# Side-chain replacements in a minibinder against flavanone 3-dioxygenase 3-like

Target, flavanone 3-dioxygenase 3-like from Pentapetalae: MEPDSSFTSVMELTLECQKNIPEQYVLPPLQRPNMSLTDHIPTSLPLIDLSMINQPAHRSQVIDEVRAACKQLGFFQVINHGIPTSVMKDALDSAEEFFNLPSEAKMCFASADVHEPVRYGTSMNHGKDKVFYWRDFIKLYANPISEWIHLWPSNPPSYREKMGSYADAMHTLQKQLMEVILESLGLNANYLHEDIEEGSQVLAVNCYPSCPEPDLALGMPPHTDYGTLTILNQSHQGLEIMDHDKKWHSVPFNEGALIVQLGDQSEIMSNGRYRSTPHRAILNVQKKRLSIASLHSLAIEKKIGPAPELVDEQHPVAYKEGSFAEFLDCISHNSVSDVKGSQQQHTQSRRGVVWGRWNVDKSPPHDKPEKKGDCFQEDL

Starting binder, 68 residues: SFSDKEILRSVIHFILAYSSDGFLAIALSGGEDSEEAAEEFLESLRSLLSSRFGMTDDEFEEFLERYR

In silico complex, binder last:
Amino acid sequence: MEPDSSFTSVMELTLECQKNIPEQYVLPPLQRPNMSLTDHIPTSLPLIDLSMINQPAHRSQVIDEVRAACKQLGFFQVINHGIPTSVMKDALDSAEEFFNLPSEAKMCFASADVHEPVRYGTSMNHGKDKVFYWRDFIKLYANPISEWIHLWPSNPPSYREKMGSYADAMHTLQKQLMEVILESLGLNANYLHEDIEEGSQVLAVNCYPSCPEPDLALGMPPHTDYGTLTILNQSHQGLEIMDHDKKWHSVPFNEGALIVQLGDQSEIMSNGRYRSTPHRAILNVQKKRLSIASLHSLAIEKKIGPAPELVDEQHPVAYKEGSFAEFLDCISHNSVSDVKGSQQQHTQSRRGVVWGRWNVDKSPPHDKPEKKGDCFQEDL
Amino acid sequence: SFSDKEILRSVIHFILAYSSDGFLAIALSGGEDSEEAAEEFLESLRSLLSSRFGMTDDEFEEFLERYR
Repeated sequence: MEPDSSFTSVMELTLECQKNIPEQYVLPPLQRPNMSLTDHIPTSLPLIDLSMINQPAHRSQVIDEVRAACKQLGFFQVINHGIPTSVMKDALDSAEEFFNLPSEAKMCFASADVHEPVRYGTSMNHGKDKVFYWRDFIKLYANPISEWIHLWPSNPPSYREKMGSYADAMHTLQKQLMEVILESLGLNANYLHEDIEEGSQVLAVNCYPSCPEPDLALGMPPHTDYGTLTILNQSHQGLEIMDHDKKWHSVPFNEGALIVQLGDQSEIMSNGRYRSTPHRAILNVQKKRLSIASLHSLAIEKKIGPAPELVDEQHPVAYKEGSFAEFLDCISHNSVSDVKGSQQQHTQSRRGVVWGRWNVDKSPPHDKPEKKGDCFQEDL
Repeated sequence: SFSDKEILRSVIHFILAYSSDGFLAIALSGGEDSEEAAEEFLESLRSLLSSRFGMTDDEFEEFLERYR
């Protein structure tokens, strides 16, 4: 018996919701996408051409462009990445066909097990959310693909073939991009090679149905990603990123491009040279948006900390190297009454807390505390 | 029986799935909902290890201690 696993999908609500969204989806005013703020859209999010990346002069140019993008916002787009347009489109089409299935055909993945390698859901956590998000999703464990693919949906009939080809392409691309990212930091391209090869991969397949009141809701709240990087394929524009001034900017849609974004592990490994940038999903009154986020992480047995080469007088150690158990203990500590009100105030104003930062103690390595939701603030 | 590597892989997949929703950020924020979210995350992790790997509560604590 699977209590609390059933839900009404947002796809179903679009059949019933004609001009108003249900109250559970109406965000508090300060959390709404602020349509009255600025008209500014980033003049450019770098579009980096990966053709001829194996030619030394071109590779050097790609490294310079990646370095600039990662220092700025930790987001860029890639073209000529070697993945056929059909692979990218077939994956999005298969995702759309899945979400268009009758509810019963999708709900079998929701009621199977709380911790299944394949999990269909709505919002963020529908049984626990105080405010709902305008999204349906299915999440798929993907690496190694031979271990997981037989658990994926078999309807539409070509789903496993098409989504599997996409997952394999993403695993290859993330290895190539991590080599470039490491080189852009001045590290050997083989730094963490085994941990990257043996790392984990999850496909987060999202459906954001058209929304009659898009200014009152979000598809995804502000957050950062846990892993090393995320590669995003999308059907339409709907991603926003937060700049250093805490202003939201729309990410341009470029046909055939993939969005690449740094996660928390890359921030930690770079000793903060690169930041994991908060992002969110906005909605559209006219168009349903599909996205497939390929989330990649290092092998978990690897302790995560700054690369020694990236620690110097101007960049003292900013992140404590920690085991996975220390990460989980930090989670437990934040739920215990030891947390002071000042930390609660800082953390309440932030989304996308970098997990490694809550392990950093008050040691001298913090000479310029640039914070994205630290567990601790020394000054002021 | 399951190796530590298989267990760790399952755990990291679980964390990636949670992170993609922003739920992990809430659990770690220390805000007004953070205690509930953190307890839910830890409870879900314990349940994963119990259901997939037969891990008892004592074994869960020993597993965590091994990786400190």

The binder has four helices. The first lies across target strands bearing K139, Y141, S200 and L295, while the others meet the target's F324–S332 helix and loops around H115 and M124. All structures and binding outcomes here come from computation, not measurement. Each candidate is compared with the baseline, the best design so far.

## D21->F

Problem: What happens when the aspartate ending binder helix 1 becomes aromatic?

Solution: D21->F is predicted to diminish binding. D21 rests against target M124 and forms salt bridges with target R135 and K139. Phenylalanine cannot pair with these charges, which may be why the candidate has no reliable placement on the target.

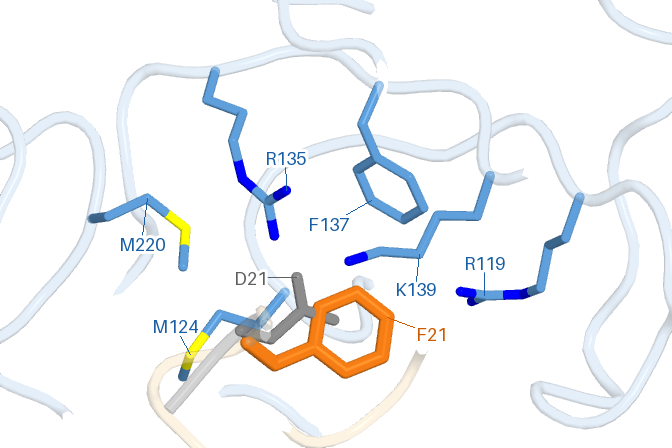
D21->F, with the old side chain gray, the new one orange, and target residues including M124, R135 and K139 blue. The close-ups each come from a single predicted structure, whose polar contacts are dashed; some don't hold up in repeat predictions, and the text doesn't count them.

## G31->L

Problem: How does leucine fare in place of a binder loop glycine?

Solution: G31->L gives a far poorer predicted binder. G31 has no consistent target partner and the candidate's docking is uncertain, so contacts do not explain the result. The loop may need glycine's flexibility or small size.

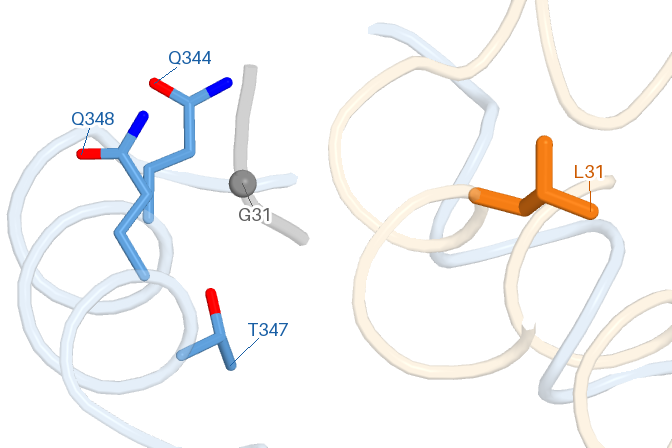
G31->L overlaid on the baseline pose, with target Q344, T347 and Q348.

## D33->Y

Problem: What does tyrosine do further along that loop?

Solution: D33->Y is predicted to diminish binding sharply. D33 forms a salt bridge with target K130, and no dependable complex emerges with tyrosine. Lost charge pairing or added bulk could be responsible.

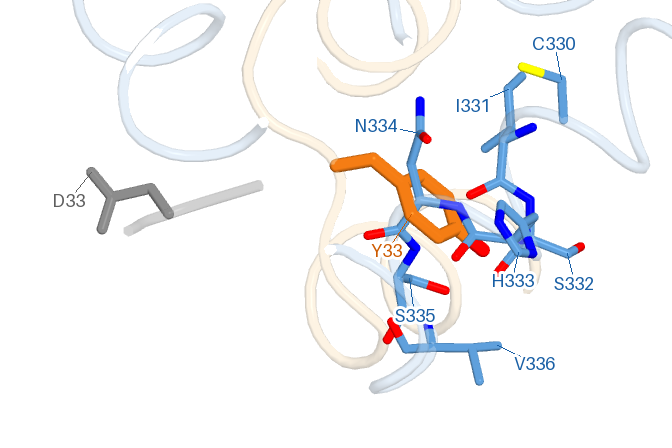
D33->Y overlaid on the baseline pose, with target C330 through V336.

## V11->K

Problem: How does lysine compare with valine in binder helix 1?

Solution: The V11->K candidate is a much poorer predicted binder. V11 lies against target F324, whereas the lysine variant cannot be placed reliably. A charge probably suits this nonpolar spot badly.

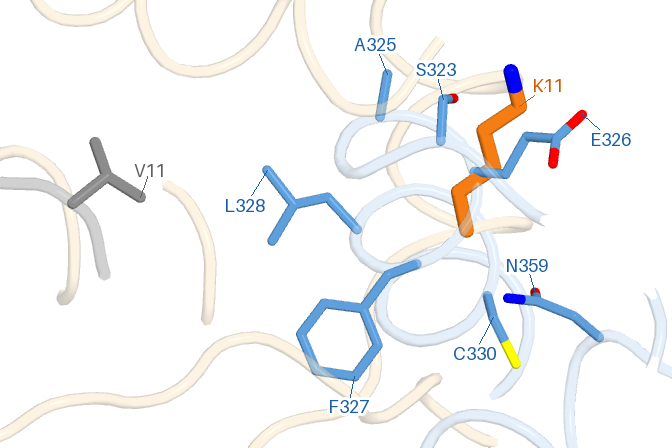
V11->K overlaid on the baseline pose, with target residues including S323, F327 and L328.

## A25->S

Problem: What follows from adding a hydroxyl in binder helix 2?

Solution: A25->S is predicted to boost binding and enters the baseline. Alanine makes no lasting contact, but serine meets target H223 and hydrogen-bonds to the backbone of target T224, a plausible source of the gain. Elsewhere, binder L64 gains contact with target F324 and A325, while binder I12 and D33 lose packing against target Y226 and K130, respectively.

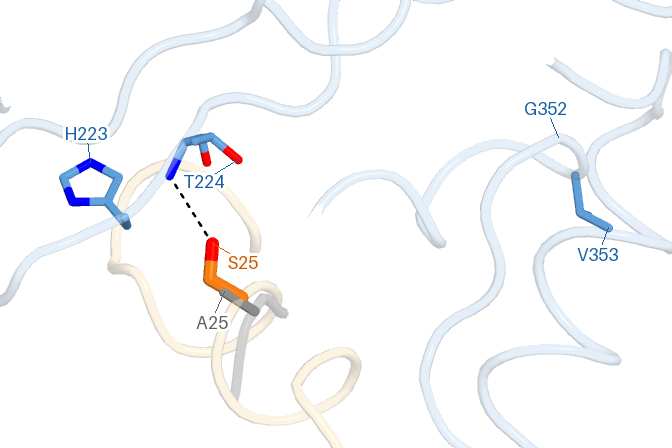
A25->S with target H223, T224, G352 and V353.

## I26->S

Problem: What does serine do at the next binder position?

Solution: I26->S leaves predicted binding about the same and is not kept. Isoleucine touches target M124, while serine has no regular partner, and binder L24 also loses contact with target Y226. Both contacts appear dispensable.

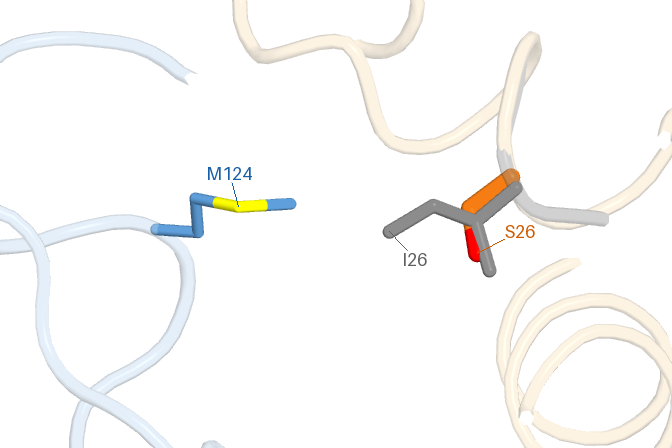
I26->S with target M124.

## G22->L

Problem: How does leucine fare in the turn between binder helices 1 and 2?

Solution: G22->L makes a poorer predicted binder. Glycine only grazes target M124, M220 and H223. Leucine reaches target P221, and binder E40 gains a salt bridge with target K128. However, binder S19 loses its hydrogen bond to the target Y226 backbone, and binder S20 and L24 part from target L295 and Y226, respectively. Leucine's bulk may displace its neighbours.

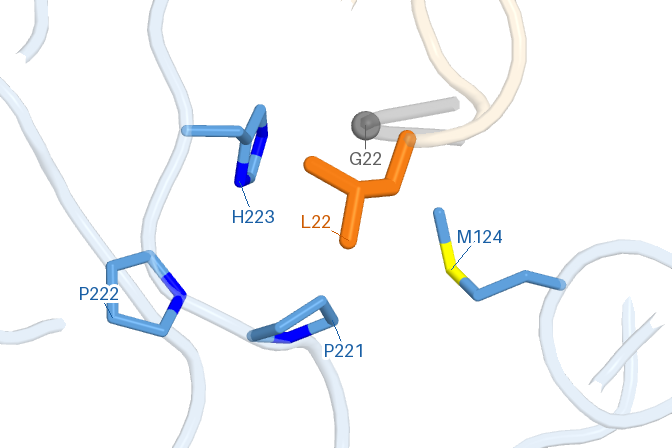
G22->L with target M124, P221, P222 and H223.

## R9->W

Problem: What comes of trading a charge for a large ring in binder helix 1?

Solution: R9->W is predicted to diminish binding. Both side chains touch target P144, but tryptophan exchanges a salt bridge with target E147 for contact with target W148. The charge pair seems to be worth more, even though binder E40 gains a hydrogen bond to the target G127 backbone.

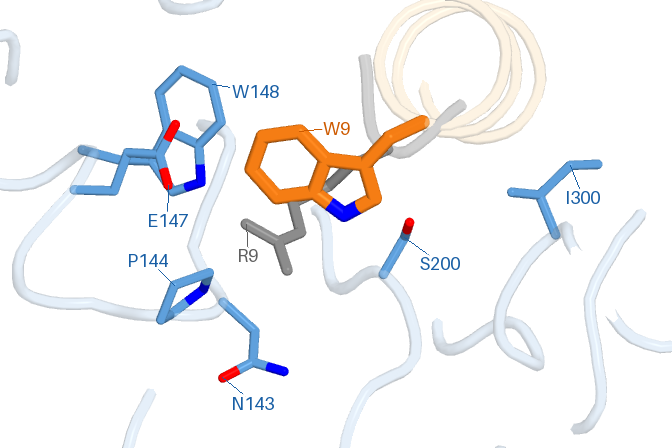
R9->W with target residues including P144, E147 and W148.

## G22->P

Problem: How does proline compare with glycine in the binder's first turn?

Solution: With G22->P, predicted binding is essentially unchanged, so glycine stays. Proline sits against target M124 and P221, while binder F23 and Y67 gain contacts with target N125 and E301, respectively. Unlike leucine, it preserves the neighbouring contacts, suggesting that the turn accepts a compact residue.

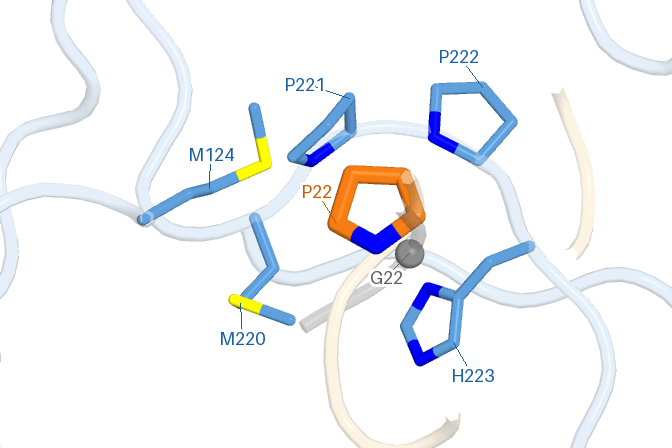
G22->P with target M124 and M220 through H223.

## L64->F

Problem: What does a larger nonpolar side chain do in binder helix 4?

Solution: L64->F yields a comparable predicted binder and is not carried forward. Leucine touches target F324, A325 and L328, and phenylalanine keeps only the latter two. Binder Y67 gains contact with target E301, while binder D33 loses its salt bridge with target K130. These shifts may roughly cancel.

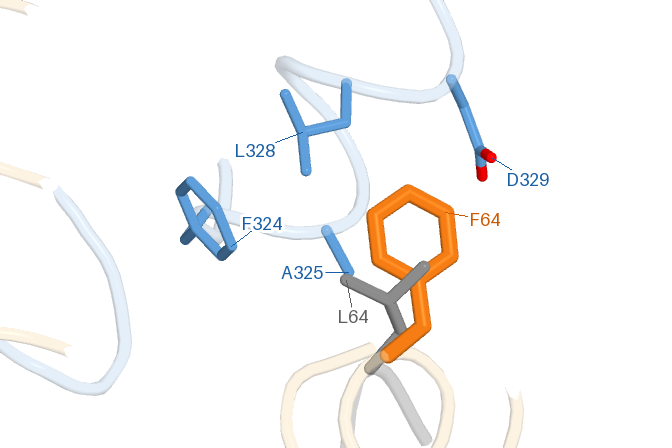
L64->F with target F324, A325, L328 and D329.

## L45->D

Problem: How does an acidic residue fare at this position in binder helix 3?

Solution: L45->D is predicted to diminish binding greatly. L45 leans on target L328, and with aspartate the binder finds no convincing position. Burying a carboxylate against leucine is probably costly, and aspartate may also weaken the helix.

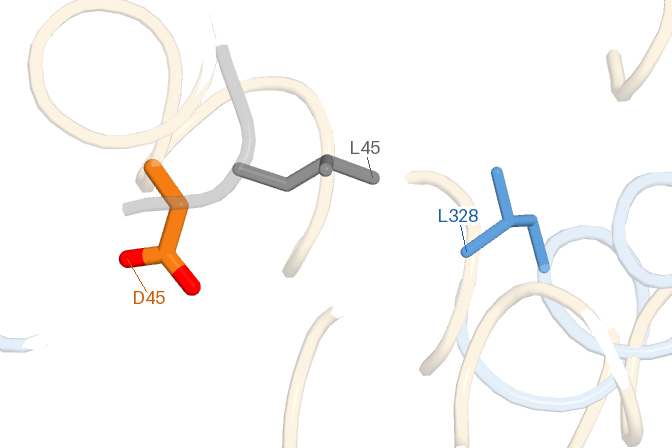
L45->D overlaid on the baseline pose, with target L328.

## I15->E

Problem: What happens when glutamate replaces isoleucine in binder helix 1?

Solution: I15->E produces a far poorer predicted binder. I15 nestles against target Y226 and F327, whereas the candidate's placement is uncertain. These aromatic rings likely favor a hydrocarbon partner over a charge that needs water.

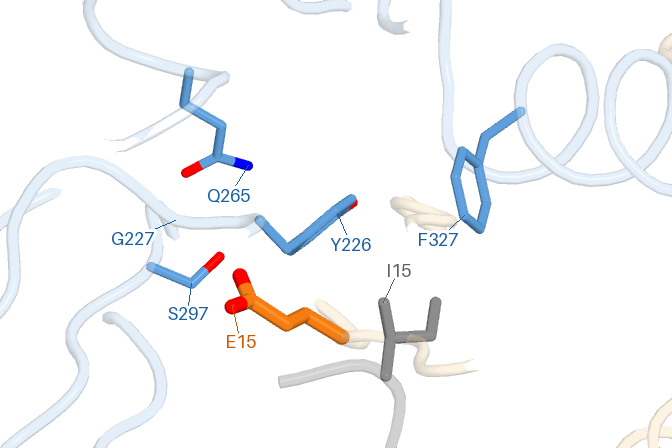
I15->E overlaid on the baseline pose, with target residues including Y226 and F327.

## S10->R

Problem: What does a long, basic side chain do in place of this binder serine?

Solution: S10->R gives a better predicted binder, which becomes the baseline with S25 retained. From helix 1, serine only brushes target Y141 and W148. Arginine lies against both and hydrogen-bonds to the target H115 backbone. Its reach apparently outweighs a lost contact between binder L24 and target Y226.

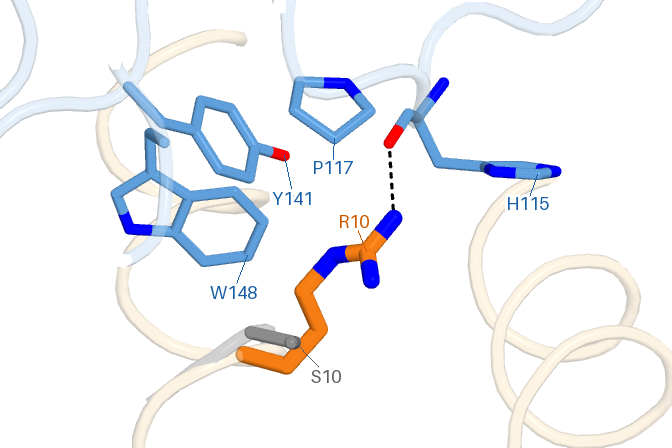
S10->R with target H115, P117, Y141 and W148.

## H13->L

Problem: How does leucine compare with histidine in binder helix 1?

Solution: H13->L is predicted to diminish binding severely. Histidine contacts target Y141 and hydrogen-bonds to target S200 and the backbone of target A142, N143 and Q201. Leucine's side chain cannot make these bonds, which probably explains why no credible complex results.

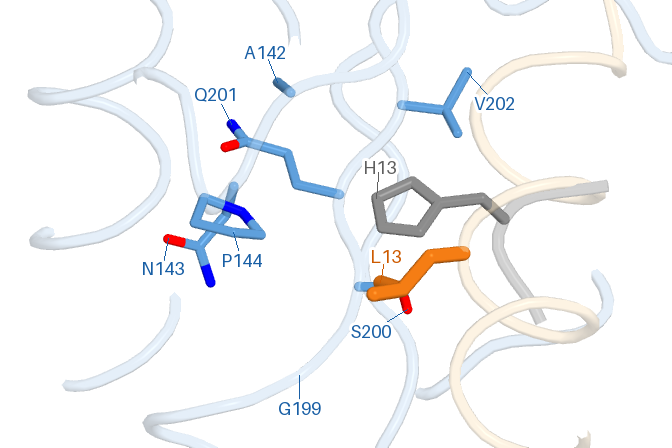
H13->L overlaid on the baseline pose, with target residues including A142, N143, S200 and Q201.

## F23->R

Problem: What comes of trading a ring for a charge in binder helix 2?

Solution: F23->R is predicted to boost binding and is kept. Arginine preserves phenylalanine's contact with target M124 and adds a salt bridge with target D129, so it likely serves both nonpolar and acidic parts of this loop. Binder L24 regains target Y226, while binder E35 loses contact with target V336.

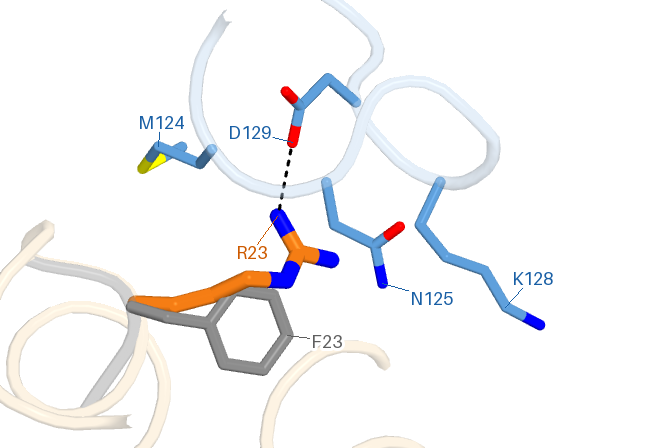
F23->R with target M124, N125, K128 and D129.

## A25->S/S10->R/F23->R

The best design overall carries these three replacements and is a far better predicted binder than the start.

Final sequence: SFSDKEILRRVIHFILAYSSDGRLSIALSGGEDSEEAAEEFLESLRSLLSSRFGMTDDEFEEFLERYR

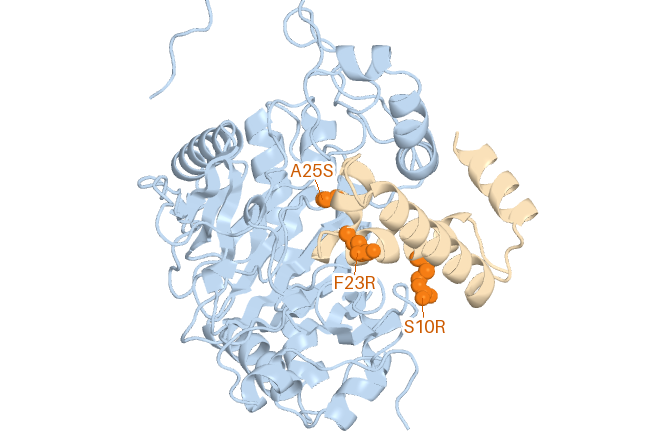
The final complex, with the target pale blue, the binder pale orange, and side chains that differ from the start as orange spheres.

## What this target wants from a binder

The predictions favor nonpolar side chains at binder positions 11, 15 and 45, near target Y226, F324, F327 and L328. They also favor specific hydrogen bonds: histidine at 13 by target S200, serine at 25 by target T224, and arginine at 10 reaching target H115. Complementary charges complete the interface, with binder R9 facing target E147, binder D21 facing target R135 and K139, binder R23 facing target D129, and binder D33 facing target K130.

On the binder, the predictions favor glycine at 31 and glycine or proline at 22, and show little gain or loss from serine at 26 or phenylalanine at 64. They disfavor charges at the nonpolar positions, aromatic rings in place of the salt-bridging residues, and leucine at 13, 22 or 31.